# Mutating a minibinder against a deazaflavin-dependent nitroreductase

The target, a deazaflavin-dependent nitroreductase from Actinomycetes: MSMPGDIREINRSVIEEFRANGGVVTQLGLENTRVVLLTTTGVKTGLPRTTPLGCFEDGPGRVFVWASAMAAPAHPAWYRNLAANPRVTIELGTGSGTVEHYEAIATTAEGAERERLLGVLKEARPHIAAHQDRTDREIPVVVVEYRSQAT

The starting binder, 74 residues long: FDFDKWIDEVTDSPRIRFIGKIFARLIKNNFPEKYLEEKILELKELFSEVINKGMPLSDVAEHVYLGREDPNDN

The two are predicted to dock like this:
């Protein structure tokens, strides 16, 4: 079996499993990770671009994601896309074998909200939070709001 | 540093070997060359924690894979 190493092929395989398996991904060791699919609008192309992300719950209809990409020296394209166009879609597993799709708004957290969410991240995933120490860019914390809490 | 040779030497787990080699190739294919040594050694440290300290493989996958993309995805 040839060893995959092309991120586009790997992401395609993960996305296919996510959608076919009710939002559960088992390949690559992901079986215990909360994975979501975020679709952004490409800044150059105007085309939809779907990226598997880890996410963290922050109340009903609200998650946050951290634009680290293993502390890469540049912001990932999906972050640059949502910074230019905050209208995104998010796909989430229900826990019951189905996937829900939502239109959502992606907002970069600032100030006290950023500090609060970084505290949540540091407590939950300290070695991921340490990515900030390995790059000079301020890694964005992005809040994705996909439904009102009033329901 | 030869991550593929190292991982084969330190564990007999086919799954850990396979996933580790995929992650090493992801790093080599998607980081600028000047960062490769640093990132591969970071990967070695993560897999050492899986093998020797019982860190869940899902923590490594979250660290290394999720949110990664083709850098030309604009």
């Amino acid at each position: 079996m040839s060893m995959p190493g092309d991120i586009r092929e790997i992401n395609r395989s993960v996305i296919e499993e996510f959608r076919a398996n009710g939002g559960v991904v088992t390949q690559l060791g992901l079986e215990n990770t909360r994975v979501v699919l975020l679709t952004t609008t490409g800044v150059k192309t105007g085309l939809p671009r779907t990226t598997p992300l880890g996410c963290f719950e922050d109340g009903p209809g609200r998650v946050f994601v951290w634009a680290s990409a293993m502390a890469a020296p540049a912001h990932p394209a999906w972050y640059r896309n949502l910074a230019a166009n905050p209208r995104v879609t998010i796909e989430l597993g229900t826990g019951s074998g189905t996937v829900e799709h939502y239109e959502a708004i992606a907002t970069t957290a600032e100030g006290a909200e950023r500090e609060r969410l970084l505290g949540v991240l540091k407590e939950a995933r300290p070695h991921i939070a340490a990515h900030q120490d390995r790059t000079d860019r301020e890694i964005p914390v992005v809040v994705v709001e996909y439904r009102s809490q009033a329901t | 540093f030869d991550f593929d040779k190292w991982i084969d030497e330190v564990t007999d787990s086919p799954r850990i070997r396979f996933i580790g080699k995929i992650f090493a190739r992801l790093i080599k294919n998607n980081f600028p060359e000047k960062y490769l040594e640093e990132k591969i050694l970071e990967l070695k440290e993560l897999f050492s924690e899986v093998i020797n300290k019982g860190m869940p493989l899902s923590d490594v996958a979250e660290h290394v894979y999720l949110g990664r993309e083709d850098p030309n995805d604009n």

The binder's second helix lay along the target's N-terminal segment and L28, while its third faced target M70 and R134. Its fourth helix ran between the target's L30 loop and the helix bearing H127, I128 and H131, and its tail continued past target P52, A77 and W78 to K44.

All structures and outcomes here were computed, with each comparison resting on a score for the predicted interface and none confirmed by experiment. Each step made two binder mutations in the parent sequence, the best design up to then.

## 1. F18L and F31Y

Binder F18 lay against target M3 and P4, and F31 against M70 and A72. The variant was level with the parent sequence by the score and was set aside. L18 kept only M3, while Y31 hydrogen-bonded to the target backbone from M70 to A72. Gains and losses may have cancelled.

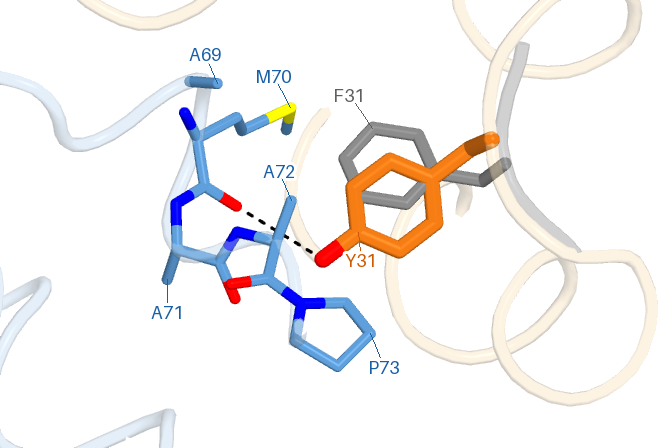
F31Y beside target M70, A71 and A72, with the old side chain gray, the new one orange and target residues blue. The close-ups each come from a single predicted structure, whose polar contacts are dashed; the description keeps to bonds found in a majority of the models.

## 2. R25F and L57I

Binder R25 touched target M3 and hydrogen-bonded to its backbone, and L57 met G29. The score was essentially unchanged, so the parent sequence stayed. F25 spread over target M3 to D6 and I10, perhaps only making up for lost hydrogen bonds, while I57 still met G29.

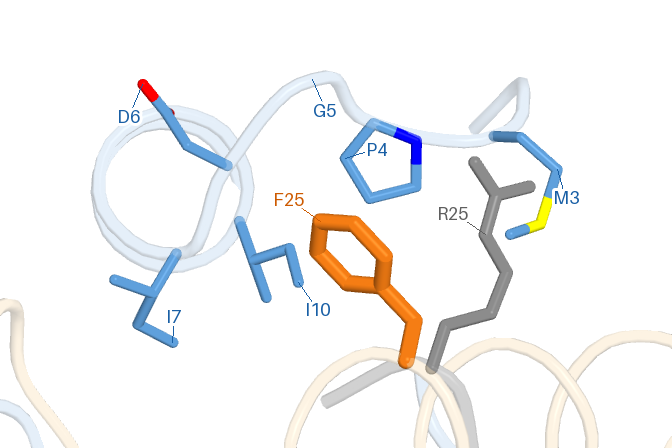
R25F with target M3 to I7 and I10.

## 3. N30Q and H63T

Binder N30 touched target I7, while H63 sat among M70, H127 and H131, hydrogen-bonding to the last. This pair was superior by the score and was carried forward. Q30 kept I7, and T63 settled against I128. Binder E42 now bonded to target H131, L46 reached H127, and D59 paired with R125. The smaller threonine may have let these helices fit together better, though neither mutation was tested alone.

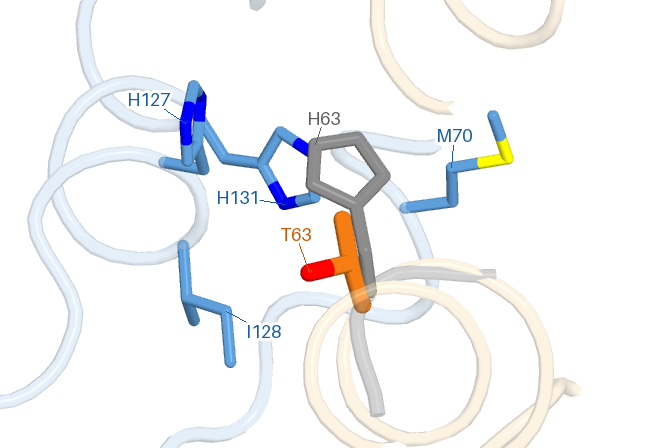
H63T with target M70, H127, I128 and H131.

## 4. E49A and S58M

Binder E49 hydrogen-bonded to target H127, while S58 touched N32 and made a backbone bond with G29. The result tied with the parent sequence and was not kept. A49 had no lasting contact, and M58 retained only N32. Both bonds seemed dispensable, although new ones in the binder's tail may have compensated.

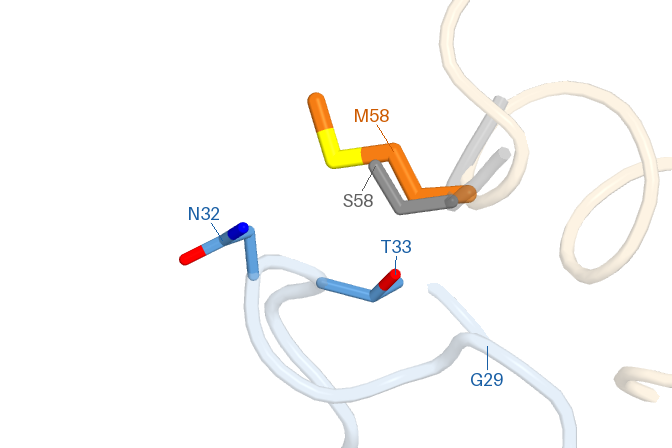
S58M near target G29, N32 and T33.

## 5. K39F and M55L

Binder K39 hydrogen-bonded to the backbone of target M70, and M55 grazed H127. By the score the variant was inferior, and it was dropped. L55 lay more firmly against H127, but F39 only brushed M70 and A72. A phenyl ring cannot replace lysine as a hydrogen-bond donor, which may explain the decline.

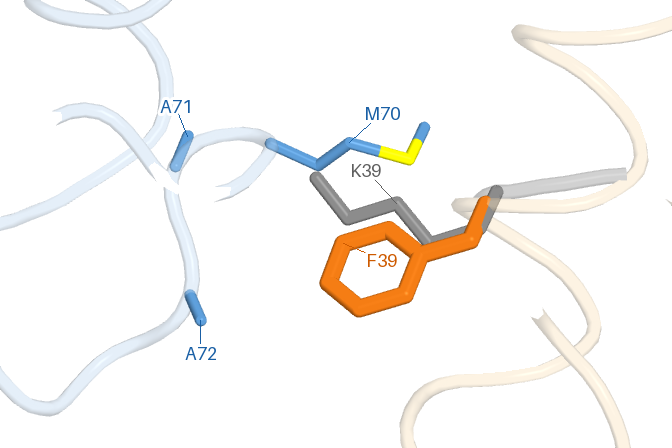
K39F beside target M70, A71 and A72.

## 6. E42G and E62I

Binder E42 touched target M70, hydrogen-bonded to H131 and formed a salt bridge with R134. E62 lay against T33 and I128 and paired with R125. The mutations proved inferior by the score and were discarded. I62 kept its neighbors and added target W66, but G42 hardly reached M70. Both salt bridges were gone, and glycine may also have loosened the helix.

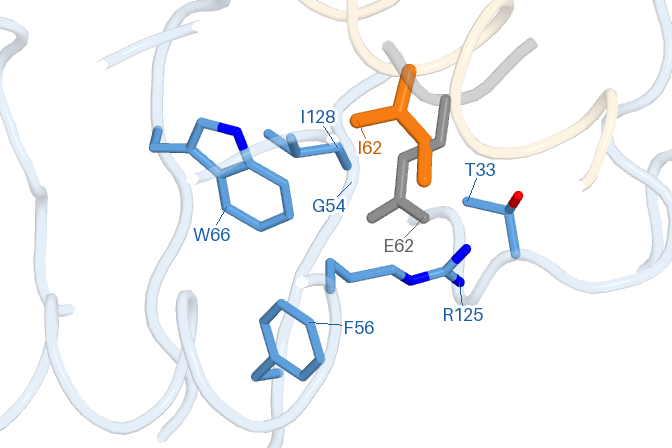
E62I among target T33, W66, R125 and I128.

## 7. N29S and E42Q

Binder N29 hydrogen-bonded to the backbone of target G5, and E42 linked H131 and R134. The parent sequence stayed, as this variant was inferior by the score. S29 lost contact, while Q42 still touched M70 and R134 but made neither polar link. Glutamine keeps glutamate's shape, which suggested that charge mattered, although N29S could have contributed.

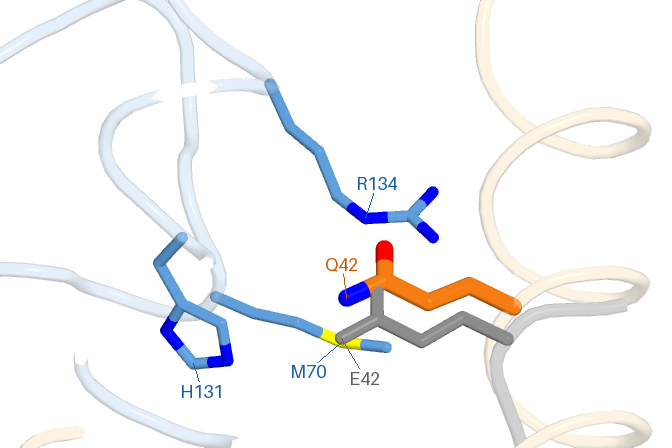
E42Q with target M70, H131 and R134.

## 8. A61E and E69I

Binder A61 rested on target L30, while E69 touched P76 and hydrogen-bonded to the backbone of A77. This design was far inferior by the score and was dropped. E61 pressed against target L28, G29 and L30, and I69 merely grazed I7 and A69. Putting a charge among leucines and removing a backbone hydrogen bond were both plausible costs.

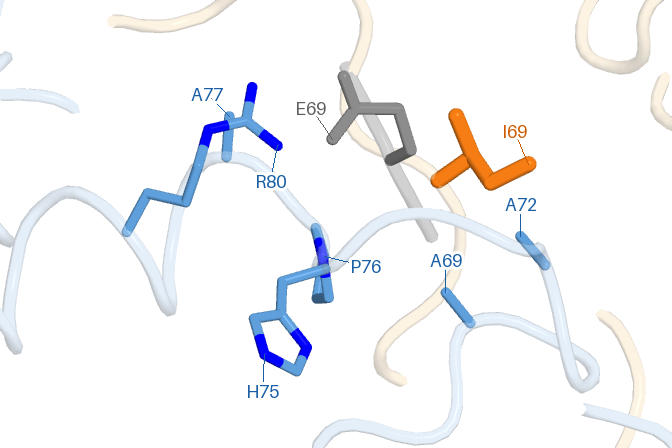
E69I near target A69, P76 and A77.

## 9. F31I and V64E

Binder F31 covered target M70 and A72, and V64 also touched M70. The score put the variant far below the parent sequence, which was retained. I31 made no persistent contact, E64 placed a carboxylate against M70, and binder Y35, K39 and E42 lost contacts with that target loop. The largely nonpolar enclosure of the methionine had probably been disrupted.

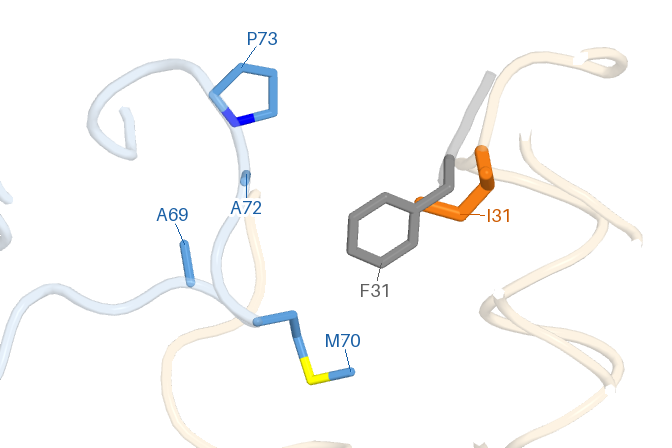
F31I beside target M70, A72 and P73.

## 10. E49L and E69D

Binder E49 hydrogen-bonded to target H127, and E69 to the backbone of A77, alongside P76. Superior by the score, this variant became the parent sequence. L49 only skimmed H127, but D69 bonded to the backbones of both A77 and W78, and binder D73 gained a salt bridge with target R8. The shorter acid may have suited the start of that target helix, where backbone NH groups are typically free, though E49L's share remained unknown.

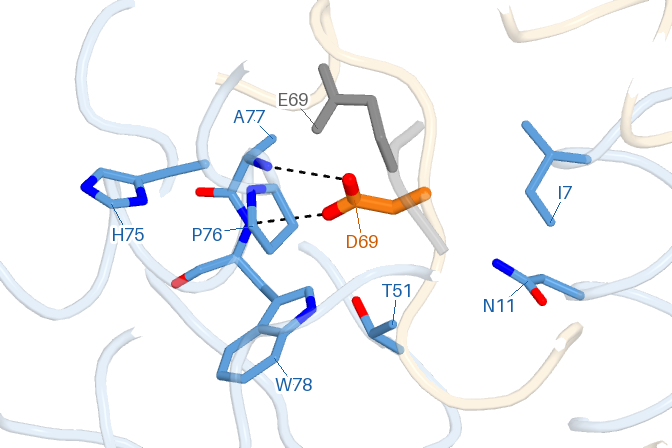
E69D with target P76, A77 and W78.

## 11. I27W and N74E

Binder I27 touched target M70, and N74 made backbone bonds with V43, K44 and T45. The pair was far inferior by the score and went no further. E74 gained salt bridges with target K44 and R80, and W27 still touched M70, but binder K39 and E42 no longer did. The bulky indole may have crowded them, outweighing any benefit at the terminus.

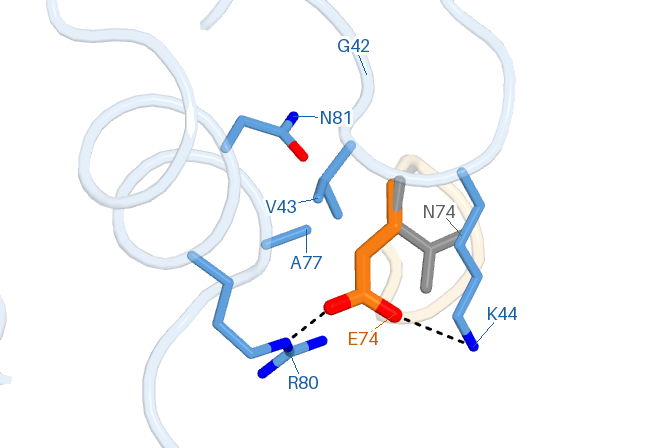
N74E with target V43, K44, A77 and R80.

## 12. L46Y and D69S

Binder L46 lay against target H127, and D69 bonded to the backbones of A77 and W78. The score showed no real difference, and the parent sequence stood. Y46 hydrogen-bonded to target H131 instead, while S69 kept the A77 bond. A small polar residue thus seemed adequate at 69, unless the tyrosine masked a loss.

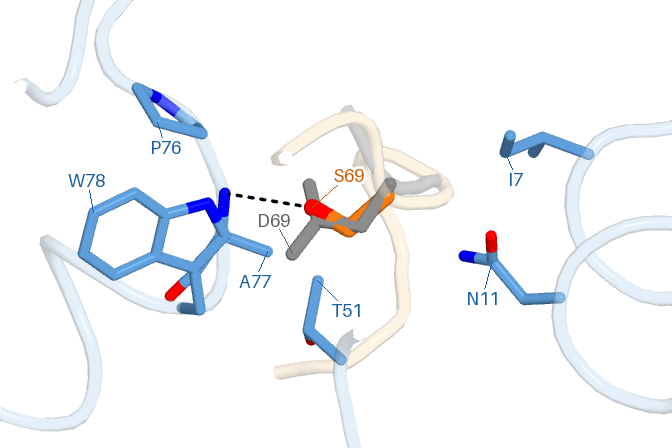
D69S near target P76, A77 and W78.

## 13. F31Y and E42M

Binder F31 touched target M70, A72 and P73, while E42 met M70 and bonded to H131 and R134. This combination was inferior by the score and was not adopted. Y31 kept A72 and bonded to the backbone of target A69, while M42 touched M70 and R134 without polar links. Since F31Y had been tolerated in step 1, on an earlier parent sequence, the missing carboxylate was the likelier cause.

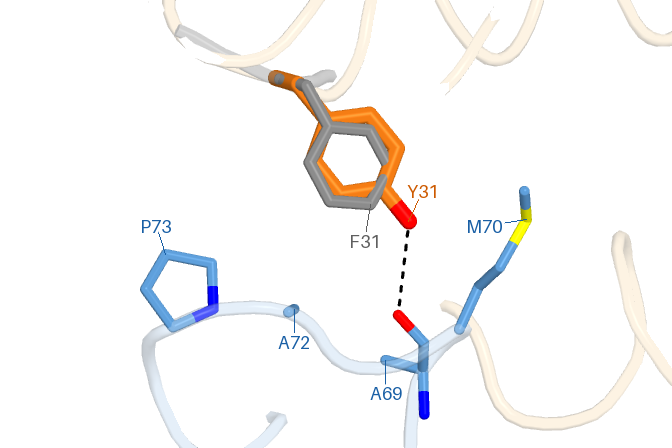
F31Y with target A69, M70, A72 and P73.

## 14. E38D and E62A

Binder E38 grazed target R134, and E62 touched T33 and I128 while pairing with R125. The variant was comparable by the score, leaving the parent sequence in place. D38 formed a salt bridge with R134, and A62 lost nearly all contact. Either the R125 bridge mattered little or the new one replaced it.

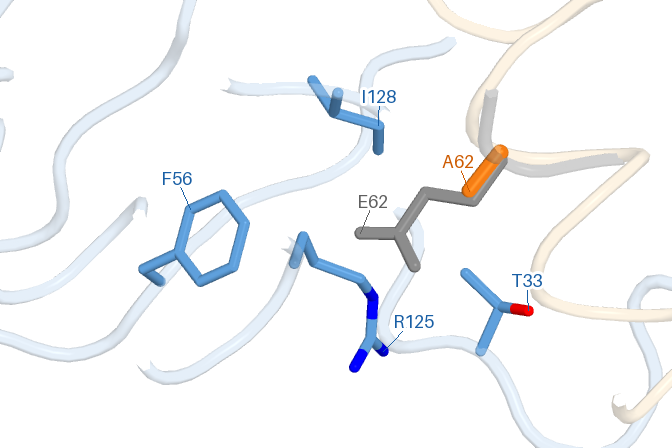
E62A among target T33, R125 and I128.

## 15. R15D and F23Y

Binder R15 paired with target E31 and bonded to the backbone of T26, while F23 rested on L28. The score hardly moved, and neither mutation was kept. D15 let go of the target, and Y23 hydrogen-bonded to the L28 backbone. Tolerance of a charge reversal suggested that the E31 bridge contributed little, though Y23 may have offset its loss.

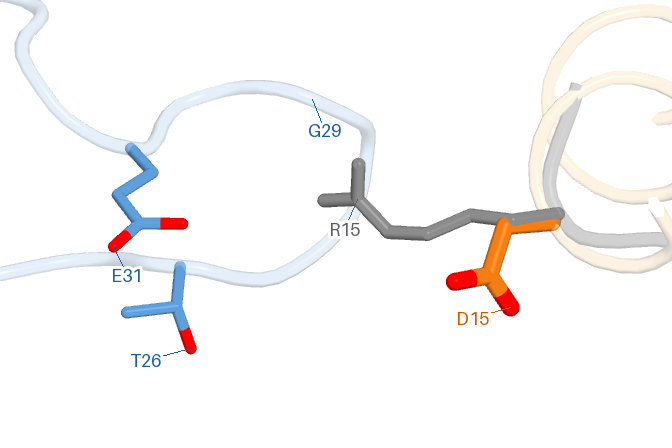
R15D near target T26, G29 and E31.

## 16. V64F and G67K

Binder V64 touched target M70, and the backbone of G67 bonded to P52 and W78. By the score this variant was far inferior, and it was discarded. F64 still met M70, but K67 lost both glycine bonds and instead engaged target G54, A69, M70 and I128. The added bulk at either position probably pushed the tail out of its original seat.

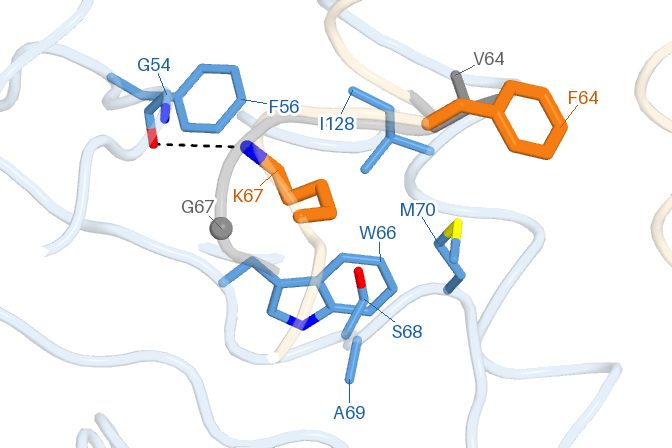
G67K and V64F with target G54, A69, M70 and I128.

## The best design and what the target wants

The best design came from step 10. It carried N30Q, E49L, H63T and E69D, had a confidently predicted interface, and was far superior to the start by the score.

Its sequence: FDFDKWIDEVTDSPRIRFIGKIFARLIKNQFPEKYLEEKILELKELFSLVINKGMPLSDVAETVYLGRDDPNDN

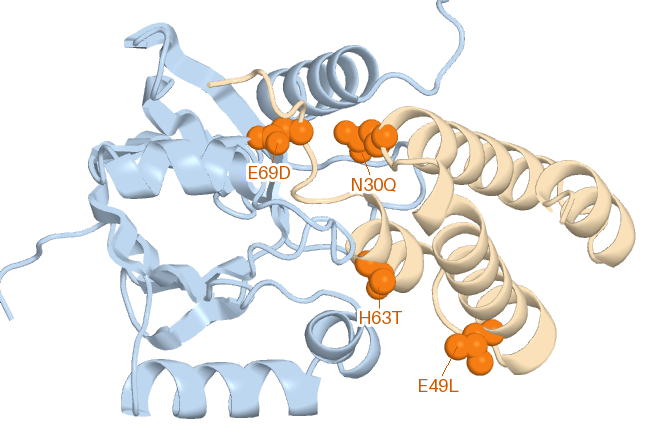
The final complex, with the target pale blue, the binder pale orange and side chains that differ from the start as orange spheres.

Because mutations came in pairs, preferences at single positions remained inferences. The predictions favored enclosing target M70 with an aromatic ring at binder 31 and modest aliphatic residues at 27 and 64, with lysine at 39 bonding to its backbone. They favored glutamate at 42, facing target H131 and R134, since every variant lacking it was inferior, and threonine at 63, against I128, in combination with Q30.

In the tail, they favored glycine at 67 and a short polar residue, such as aspartate, at 69 to meet the backbone of target A77 and W78. Binder Y65 and L66 made broad, mostly nonpolar contacts around target I10, L30 and P52, but were never varied. Positions 15, 25, 49 and 58 appeared more permissive.

The predictions argued against extra bulk or charge beside target M70, an acid at binder 61 against the L30 loop, a side chain at 67 and a nonpolar residue at 69. Added salt bridges did not rescue a design that disturbed the packing around target M70.